The target was a bacterial putative addiction module antidote protein.

Target sequence: MEKIKTRPFDPARYLETEEDMAVYLTAALQEDDPALVGVVLGDIIRAYGMTQVAKLTGLSRTSLYKAFSADGNPSMGTVLKVIHALGISLSAARVPEAPAVSKTARKKPPKRVPASVPARATV

Starting nanobody sequence: EVQLLESGGGLVQPGGSLRLSCAASGRIDSVDGMGWFRQAPGKGREFVATIDLSDGTTYYGDSVKGRFTISRDNSKNTAYLQMNSLRAEDTAVYYCAAGHLVPYRGRRYFLAMYWGQGTQVTVSS

Modelled complex:
């Protein structure tokens, strides 16, 4: 019922290079939504290869599936293991701002897929 | 890597129309959605519209629904934004974006991976 292996809209199918994976992850991180980041990392792991990521990180396939699902809450340690196995590193930069405003004034790129996108029927 | 080039911005009177174009090049097969965002002075970027490149399904932000139409020409890898009934509050820099329509919480979320440089739209009498 939850088979999605033949769906043309699986983002993992479009992630052919490690650069694609890094750009995709960067976009997700800019949305300030941990659940979205988890889903995106799941897509990347599947595109790279679940067995290979498990081998490189020392995590079981079961652990990877659980951690990087919409319901997962992976530790930062787990996230770092995975992205380093993928050849990705994180860095931080200060927000370039002129005025001193509240902590919530930092702007993110606008996001939003309209809520009316029909979900693909499960097969 | 996908490169995006917007065109068609300009000055228009209230009630007028403009058509924006966004030509995509590079690894276009690495994305499944194209769309538009805008940023008014002093505001964050606001979602405007997106189109699913695989089936042509379109989605719109509430502030532009009924006035703007997104479309595409697959033979030219180009997306278009037809903007009608323009208002002063539509004044912004409009950015083309390309990325993925991510299945997320029972719907699709347009996650922009690549951005154009922007084109200015000014609605003023």
């Amino acid at each position: 019922m939850e088979k999605i292996k033949t769906r043309p809209f699986d983002p993992a199918r479009y992630l052919e290079t490690e650069e694609d994976m890094a750009v995709y992850l960067t976009a997700a991180l800019q949305e300030d939504d941990p659940a979205l980041v988890g889903v995106v990392l799941g897509d990347i792991i599947r595109a790279y290869g679940m067995t290979q990521v498990a081998k490189l990180t020392g995590l079981s396939r079961t652990s990877l599936y659980k951690a990087f699902s919409a319901d997962g809450n992976p530790s930062m340690g787990t996230v770092l293991k995975v992205i380093h196995a993928l050849g990705i590193s994180l860095s931080a930069a200060r927000v370039p701002e002129a005025p001193a405003v509240s902590k919530t004034a930092r702007k993110k790129p606008p996001k939003r897929v309209p809520a009316s996108v029909p979900a693909r029927a499960t097969v | 890597e996908v490169q995006l080039l917007e065109s068609g911005g300009g000055l228009v009177q209230p009630g007028g129309s403009l058509r924006l174009s966004c030509a995509a090049s590079g690894r276009i097969d690495s994305v499944d959605g194209m769309g538009w965002f805008r940023q008014a002075p002093g505001k964050g970027r606001e979602f405007v519209a997106t189109i699913d490149l695989s089936d042509g399904t379109t989605y719109y932000g509430d502030s532009v629904k009924g006035r703007f139409t997104i479309s595409r020409d697959n033979s030219k890898n180009t997306a278009y934004l037809q903007m009608n009934s323009l208002r002063a509050e539509d004044t912004a820099v409009y950015y083309c974006a390309a990325g993925h329509l991510v299945p997320y919480r029972g719907r699709r979320y347009f996650l922009a991976m690549y951005w154009g440089q922007g084109t200015q739209v000014t609605v003023s009498s």

All structures and binding effects were computed rather than measured, and they may be mistaken.

The first variant combined R107V, R108L and F110W in the binder's CDR3. Arg108 had rested against target Phe9, while Arg107 and Phe110 had no lasting contact with the target. This variant was predicted to lose a great deal of affinity, so the starting sequence remained the working design. The complex could not be modelled reliably, which left the loss unexplained.

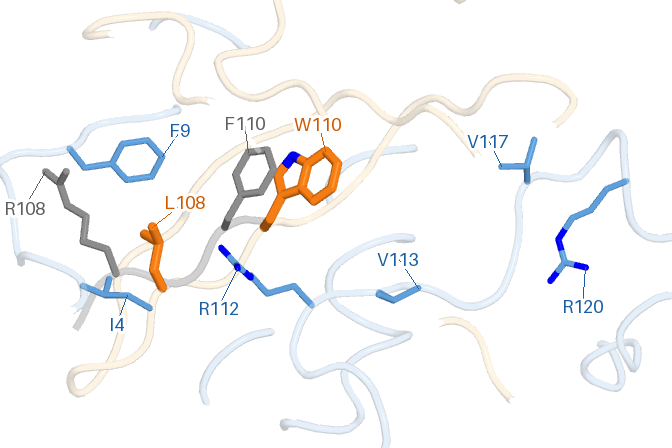
R108L and F110W near target Ile4, Phe9 and Arg120, with old side chains in gray, new ones in orange and target residues in blue. Each close-up shows one of several predicted models, with close polar atoms joined by dashes; the text counts only contacts that most of the models share.

R108L was then made alone, replacing the arginine that lay against target Phe9. Relative to the working design, it weakened the predicted association and was dropped. Leu108 found no stable partner, and the binder shifted. Binder Tyr109 and Tyr114 gained hydrogen bonds to target Asp33 and Asp20, but binder Asp32, Pro103 and Tyr104 lost their respective contacts with target Tyr14, Pro11 and Asp33. Arginine's reach may have helped to seat the loop.

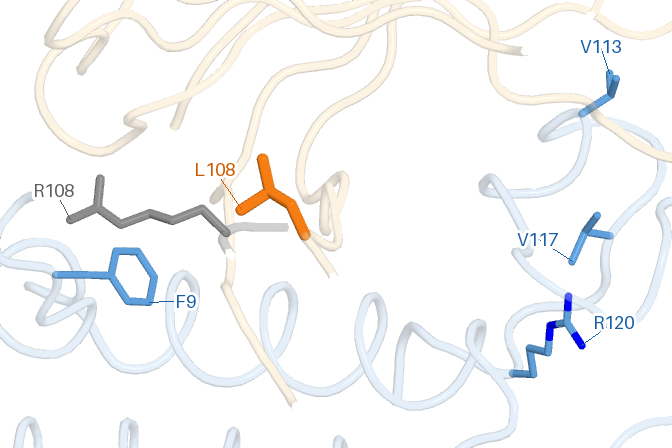
R108L beside target Phe9, Val117 and Arg120.

Y59V in CDR2 came with V102L and Y114P in CDR3. Val102 had touched target Tyr24 and Tyr114 had touched target Val23, while Tyr59 had no regular partner. With these in the sequence, affinity was expected to be much lower, and they were discarded. No dependable binding geometry emerged. Proline might have distorted the base of CDR3, but its effect was not isolated.

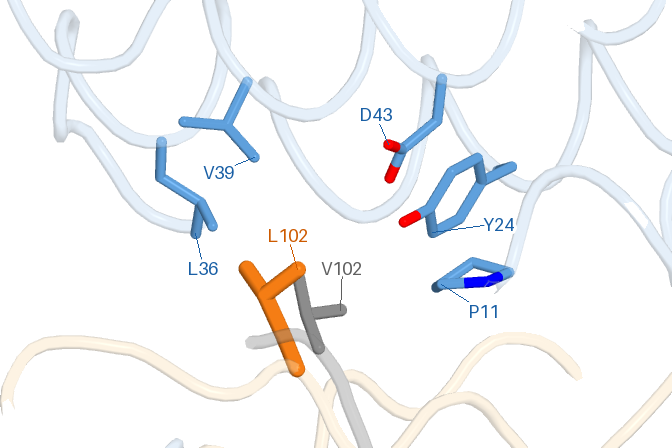
V102L laid onto the earlier design's pose, near target Pro11, Tyr24 and Leu36.

The next variant carried S54L in CDR2 with V102M and P103Q in CDR3. Ser54 had made no consistent contact, whereas Val102 and Pro103 had met target Tyr24 and Pro11, respectively. The substitutions were neutral for predicted affinity and were not kept. The binder docked differently, with Met102 against target Leu36, Leu54 grazing target Arg7 and Phe9, and Gln103 disengaged. The new contacts seemed only to make up for the old.

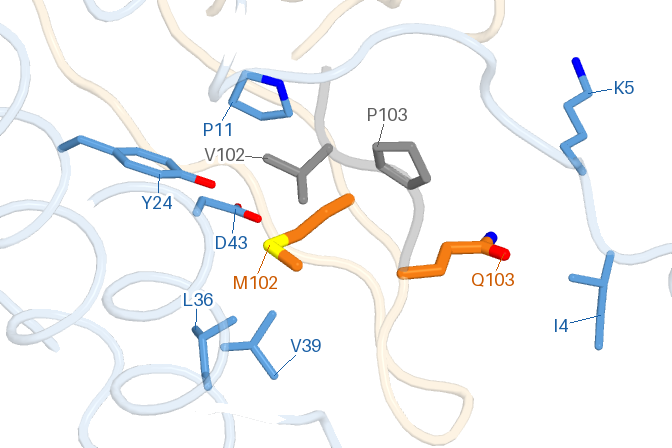
V102M and P103Q among target Pro11, Tyr24 and Leu36.

D29S and D32N changed two CDR1 aspartates. Asp29 had brushed target Tyr14, and Asp32 had sat against the same residue. The predicted effect on affinity was beneficial, and both mutations entered the working design. Ser29 hydrogen-bonded to target Glu16, and Asn32 contacted target Phe9 as well as Tyr14. A shift also brought binder Tyr109 onto target Ala119 and binder Trp115 onto target Ala115. Removing negative charge near an acidic stretch of the target plausibly helped, though neither mutation was tested alone.

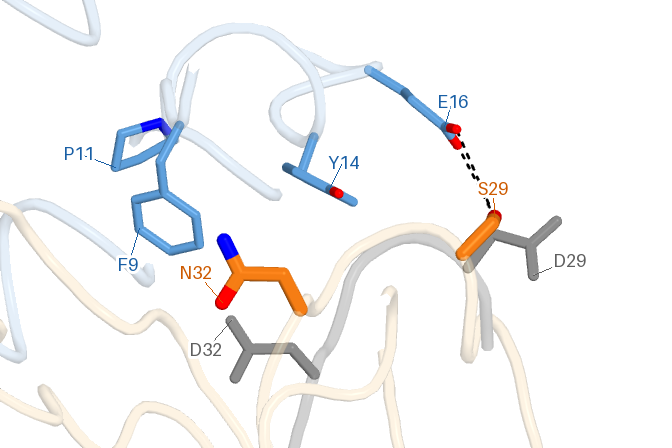
D29S and D32N near target Phe9, Tyr14 and Glu16.

V102I, Y109K and L111I were made together in CDR3. Val102 had touched target Tyr24, and Leu111 had covered target Tyr24, Ala27, Ala28 and Glu31. Tyr109 had hydrogen-bonded to that glutamate and also leaned on target Leu36, Pro118 and Ala119. The variant gained predicted affinity and became the working design. Lys109 formed a salt bridge with target Glu31 and stayed against Leu36, while Ile111 fitted against target Tyr24, Ala27 and Leu36. Ile102 took over target Pro11 from binder Pro103, and binder His100 reached target Leu15. Better nonpolar fit, charge pairing or both could have contributed.

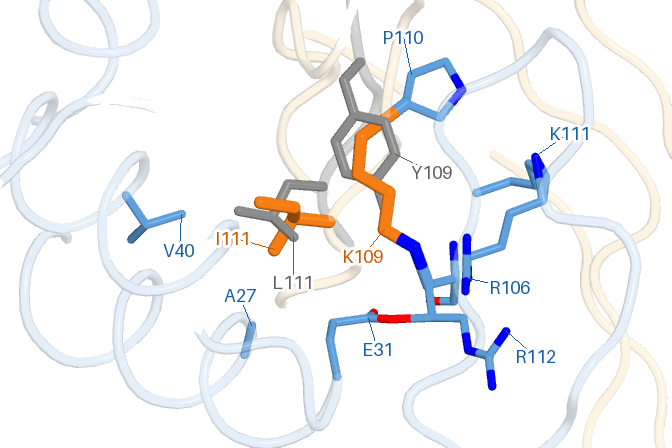
Y109K and L111I with target Ala27, Glu31 and Val40.

D52L replaced a CDR2 aspartate that had no persistent contact. Relative to the working design, it did not appreciably alter the modelled association and was left out. Leu52 met target Phe9, binder Asn32 hydrogen-bonded to the backbone of target Pro8, and binder His100 exchanged target Leu15 for Pro11. The contacts did not explain why these additions brought no gain.

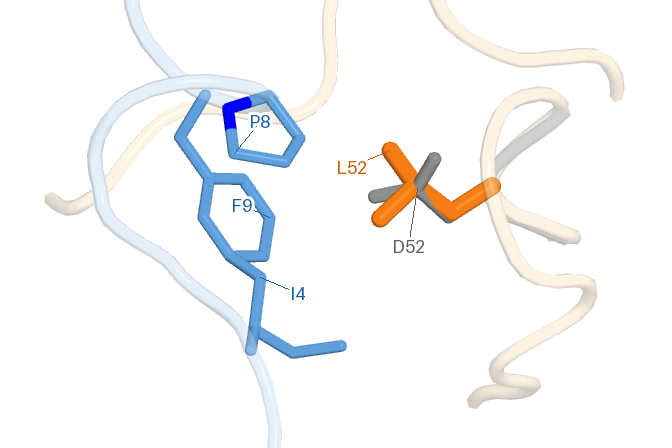
D52L near target Ile4, Pro8 and Phe9, with the old binder laid onto the new pose.

S54Y and D55K in CDR2 were combined with F110Q in CDR3. Neither Ser54 nor Asp55 had engaged the target steadily, and Phe110 had only skimmed target Glu31. Once these were in the sequence, computed affinity was lower, so the working design stood. Tyr54 settled against target Tyr14, Lys55 found no partner, and Gln110 still just grazed target Glu31. The binder moved, but no particular contact accounted for the loss.

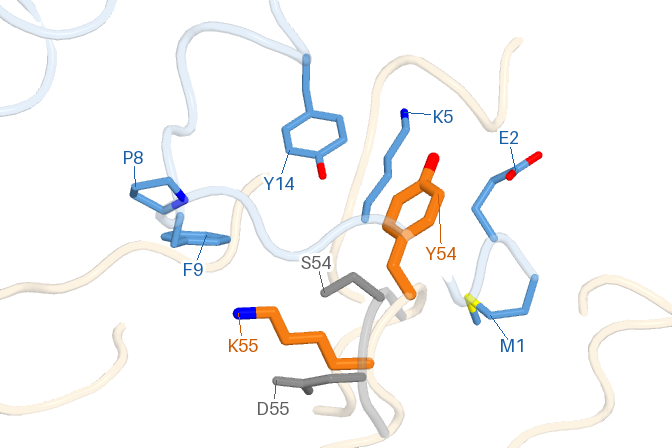
S54Y and D55K near target Pro8, Phe9 and Tyr14.

K109L replaced the CDR3 lysine that paired with target Glu31 and lay along target Leu36. The substitution reduced predicted affinity and was set aside. Leu109 touched target Leu36 and Arg120 but no longer engaged the glutamate. A purely nonpolar side chain probably suited this acidic edge of the site poorly.

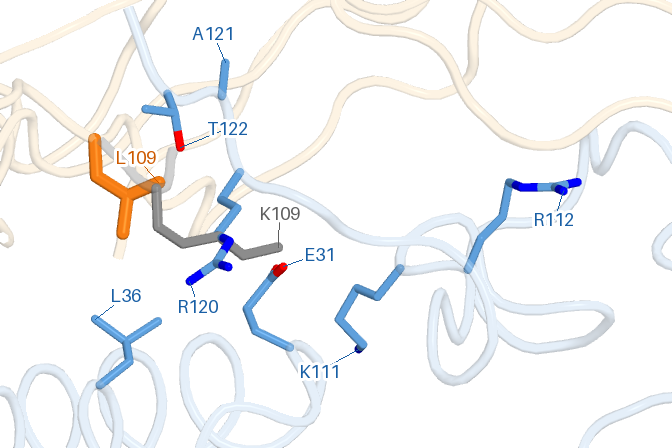
K109L beside target Glu31, Leu36 and Arg120.

I102Y changed the CDR3 isoleucine resting on target Pro11. The expected effect on affinity was strongly detrimental, and isoleucine was retained. Tyr102 reached target Val39 as well as Pro11, while binder Tyr104 lost its packing against target Ala35 and Val39 and leaned on Asp33 instead. The bulky new ring appeared to have crowded Tyr104 out of its nonpolar seat.

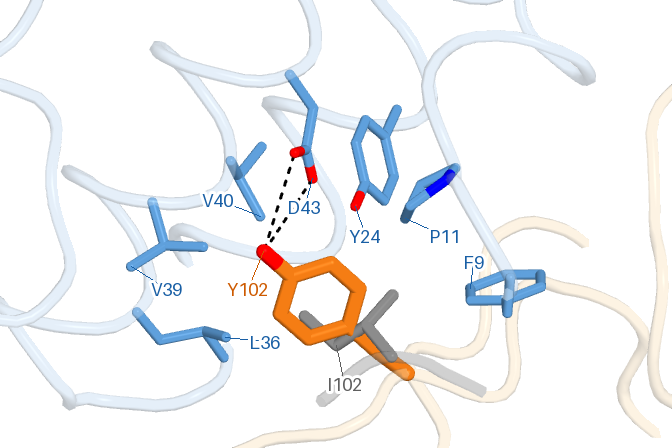
I102Y among target Pro11, Tyr24, Leu36 and Val39.

S30L in CDR1 accompanied A112M and M113G in CDR3. Ser30 had lightly touched target Tyr14, Glu16 and Asp20, Ala112 had grazed target Ala27, and Met113 had lain across target Val23 and Tyr24. The variant was predicted to lose affinity sharply and was abandoned. Gly113 made only glancing contact with target Val23 and Ala27, and Met112 gained nothing over alanine. Leu30 pressed against target Glu16 and Asp20, while binder Ser29 lost its hydrogen bond and binder His100 left target Leu15. Losing the methionine's packing at 113 was a plausible cause, though it was not isolated.

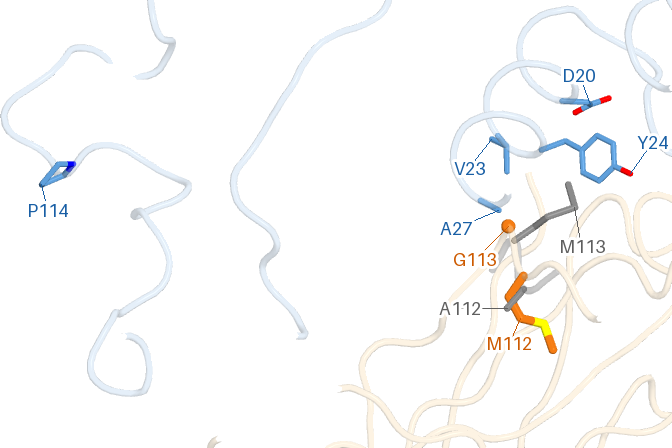
A112M and M113G facing target Val23, Tyr24 and Ala27.

Y59D altered a CDR2 tyrosine with no settled target contact. Compared with the working design, it left the predicted association about the same and was not adopted. Although the binder shifted, Asp59 also lacked a partner, which probably explained the tolerance.

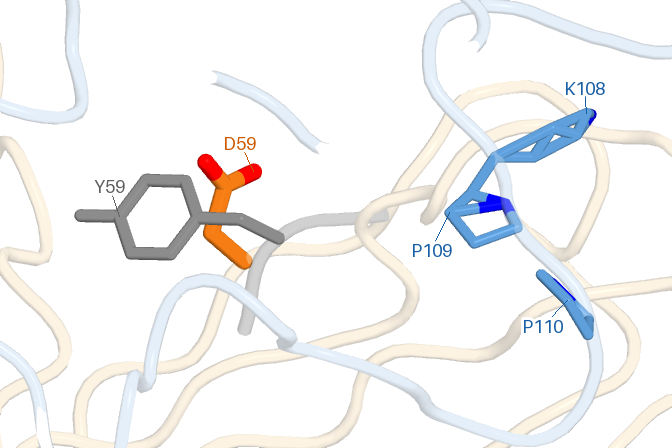
Y59D with target Lys108, Pro109 and Pro110.

S30I in CDR1 was paired with P103E in CDR3. Ser30 had skirted target Tyr14, Glu16 and Asp20, and Pro103 had just reached target Phe9. With both in place, affinity was expected to be essentially unchanged, and neither was carried forward. Ile30 rested on target Glu16, and Glu103 had no lasting contact. Binder Ser29 again lost its hydrogen bond to target Glu16, suggesting that this bond was dispensable or that the new packing offset it.

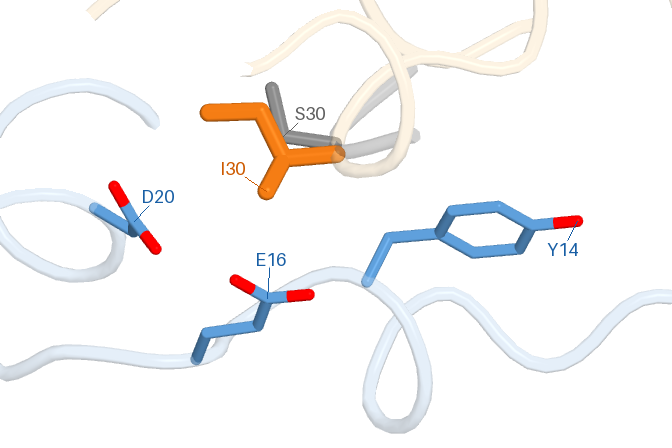
S30I near target Tyr14, Glu16 and Asp20.

K109G removed the CDR3 side chain that contacted target Leu36 and formed the salt bridge with target Glu31. The substitution reduced modelled affinity, and lysine stayed. Gly109 held on to neither residue. The missing contacts, perhaps with added loop flexibility, were the likely cost.

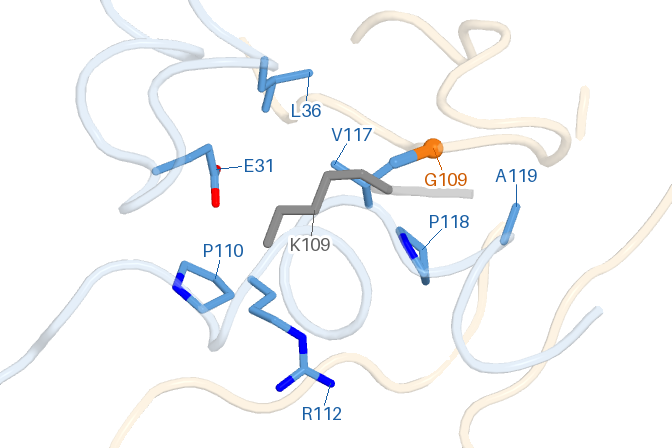
K109G beside target Glu31 and Leu36.

K109Q put an amide in place of the same lysine, which spanned target Glu31 and Leu36. No appreciable effect on affinity was expected, and the working design was unchanged. Gln109 kept the contact with target Leu36 without a salt bridge. Taken with leucine and glycine, this suggested that a long side chain with a polar tip mattered more here than the charge itself.

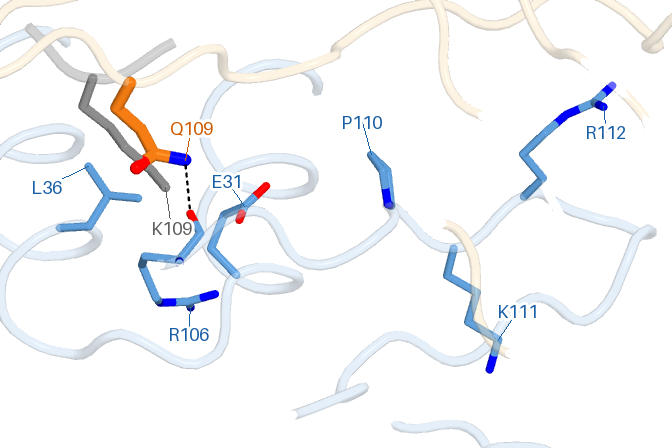
K109Q with target Glu31, Leu36 and Arg112.

R27Y, Y59R and I111T changed one residue in each CDR. Arg27 had formed salt bridges with target Glu16 and Asp20, Tyr59 had lacked a stable partner, and Ile111 had nestled against target Tyr24, Ala27 and Leu36. The variant lost much of its predicted affinity and was rejected. Tyr27 hydrogen-bonded to target Glu16 but could not form salt bridges, Arg59 brushed target Val123, and Thr111 no longer reached target Ala27. Binder Asn32 and His100 both came off target Tyr14, and binder Ser29 lost its hydrogen bond. Lost charge pairing and a hydroxyl on a nonpolar patch were both credible causes, but could not be separated.

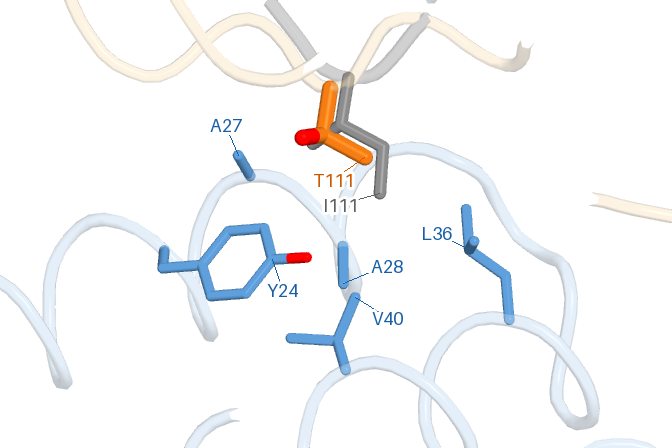
I111T among target Tyr24, Ala27 and Leu36.

H100L replaced the CDR3 histidine lying against target Tyr14, Leu15 and Tyr24. Relative to the working design, it strengthened the predicted association and was carried forward. In an adjusted pose, Leu100 kept both target tyrosines and gave up target Leu15. A nonpolar side chain probably fitted these rings better and avoided the cost of shielding histidine's polar nitrogens from water.

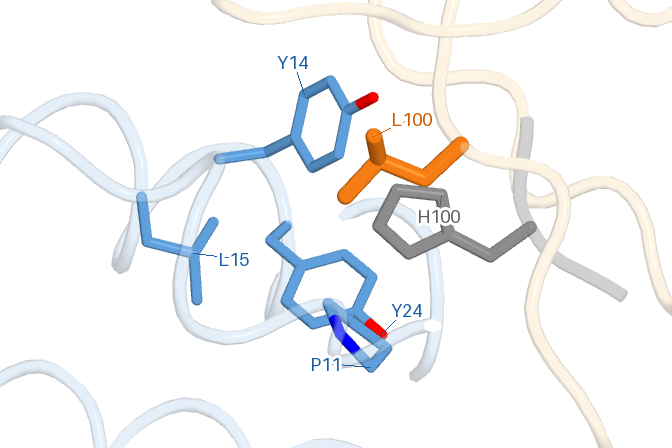
H100L beside target Tyr14, Leu15 and Tyr24.

Y59W in CDR2 was tried with F110L in CDR3. In the updated working design, Tyr59 touched target Val123 and Phe110 touched target Ala121. The substitutions were neutral with respect to computed affinity and were not retained. Neither new side chain kept a firm contact, while binder Tyr104 added packing against target Asp33. The lost contacts with the target's C-terminal tail apparently contributed little.

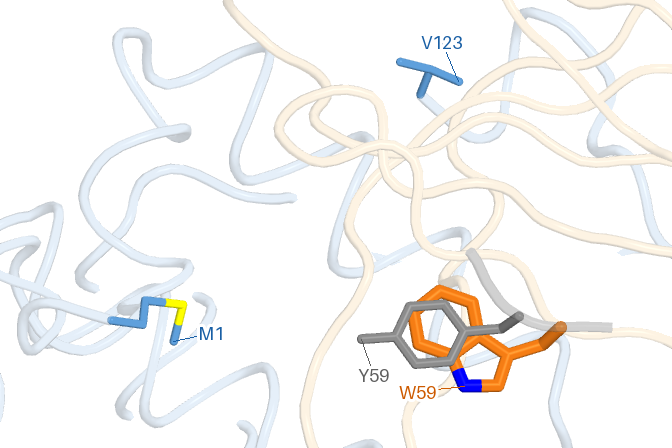
Y59W with target Met1 and Val123.

The best design overall carried D29S, D32N, H100L, V102I, Y109K and L111I. It was predicted to bind far better than the starting nanobody, and its interface was modelled with confidence.

Final nanobody sequence: EVQLLESGGGLVQPGGSLRLSCAASGRISSVNGMGWFRQAPGKGREFVATIDLSDGTTYYGDSVKGRFTISRDNSKNTAYLQMNSLRAEDTAVYYCAAGLLIPYRGRRKFIAMYWGQGTQVTVSS

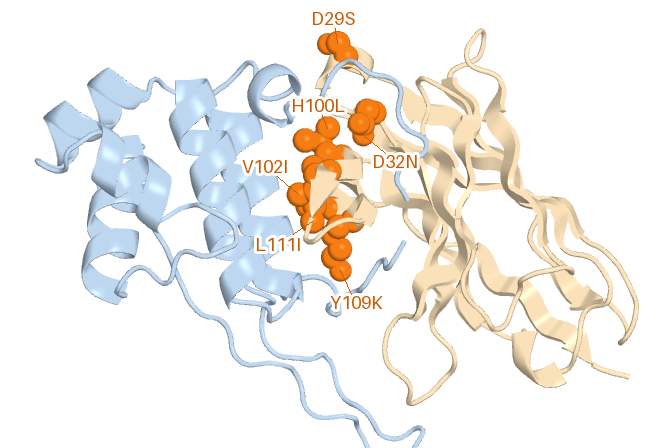
The whole final complex, with the target in pale blue, the binder in pale orange and side chains that differ from the start as orange spheres.

The predictions favored a binder whose CDR3 laid medium-sized nonpolar side chains across the target's helices: Leu100 on target Tyr14 and Tyr24, Ile102 on target Pro11, Ile111 on target Tyr24, Ala27 and Leu36, and Met113 on target Val23 and Tyr24. Of the retained mutations, only H100L was tested alone. Binder Tyr104 combined packing against target Ala35, Leu36 and Val39 with a hydrogen bond to target Asp33.

Around this core, they favored polar or positive partners for the target's acids. That meant binder Arg27 against target Glu16 and Asp20, neutral residues in place of the aspartate pair at binder positions 29 and 32, and lysine or glutamine at binder position 109. Arginine was preferred to leucine at binder position 108, where it finally contacted target Ile4 and Val123.

The clearest changes to avoid in the binder were tyrosine at 102, leucine at 108, and leucine or glycine at 109. Replacing Arg27, making 111 polar or stripping the side chain from 113 also looked unfavorable, though each was tried only alongside other mutations. Extra contacts from CDR2 brought no predicted gain.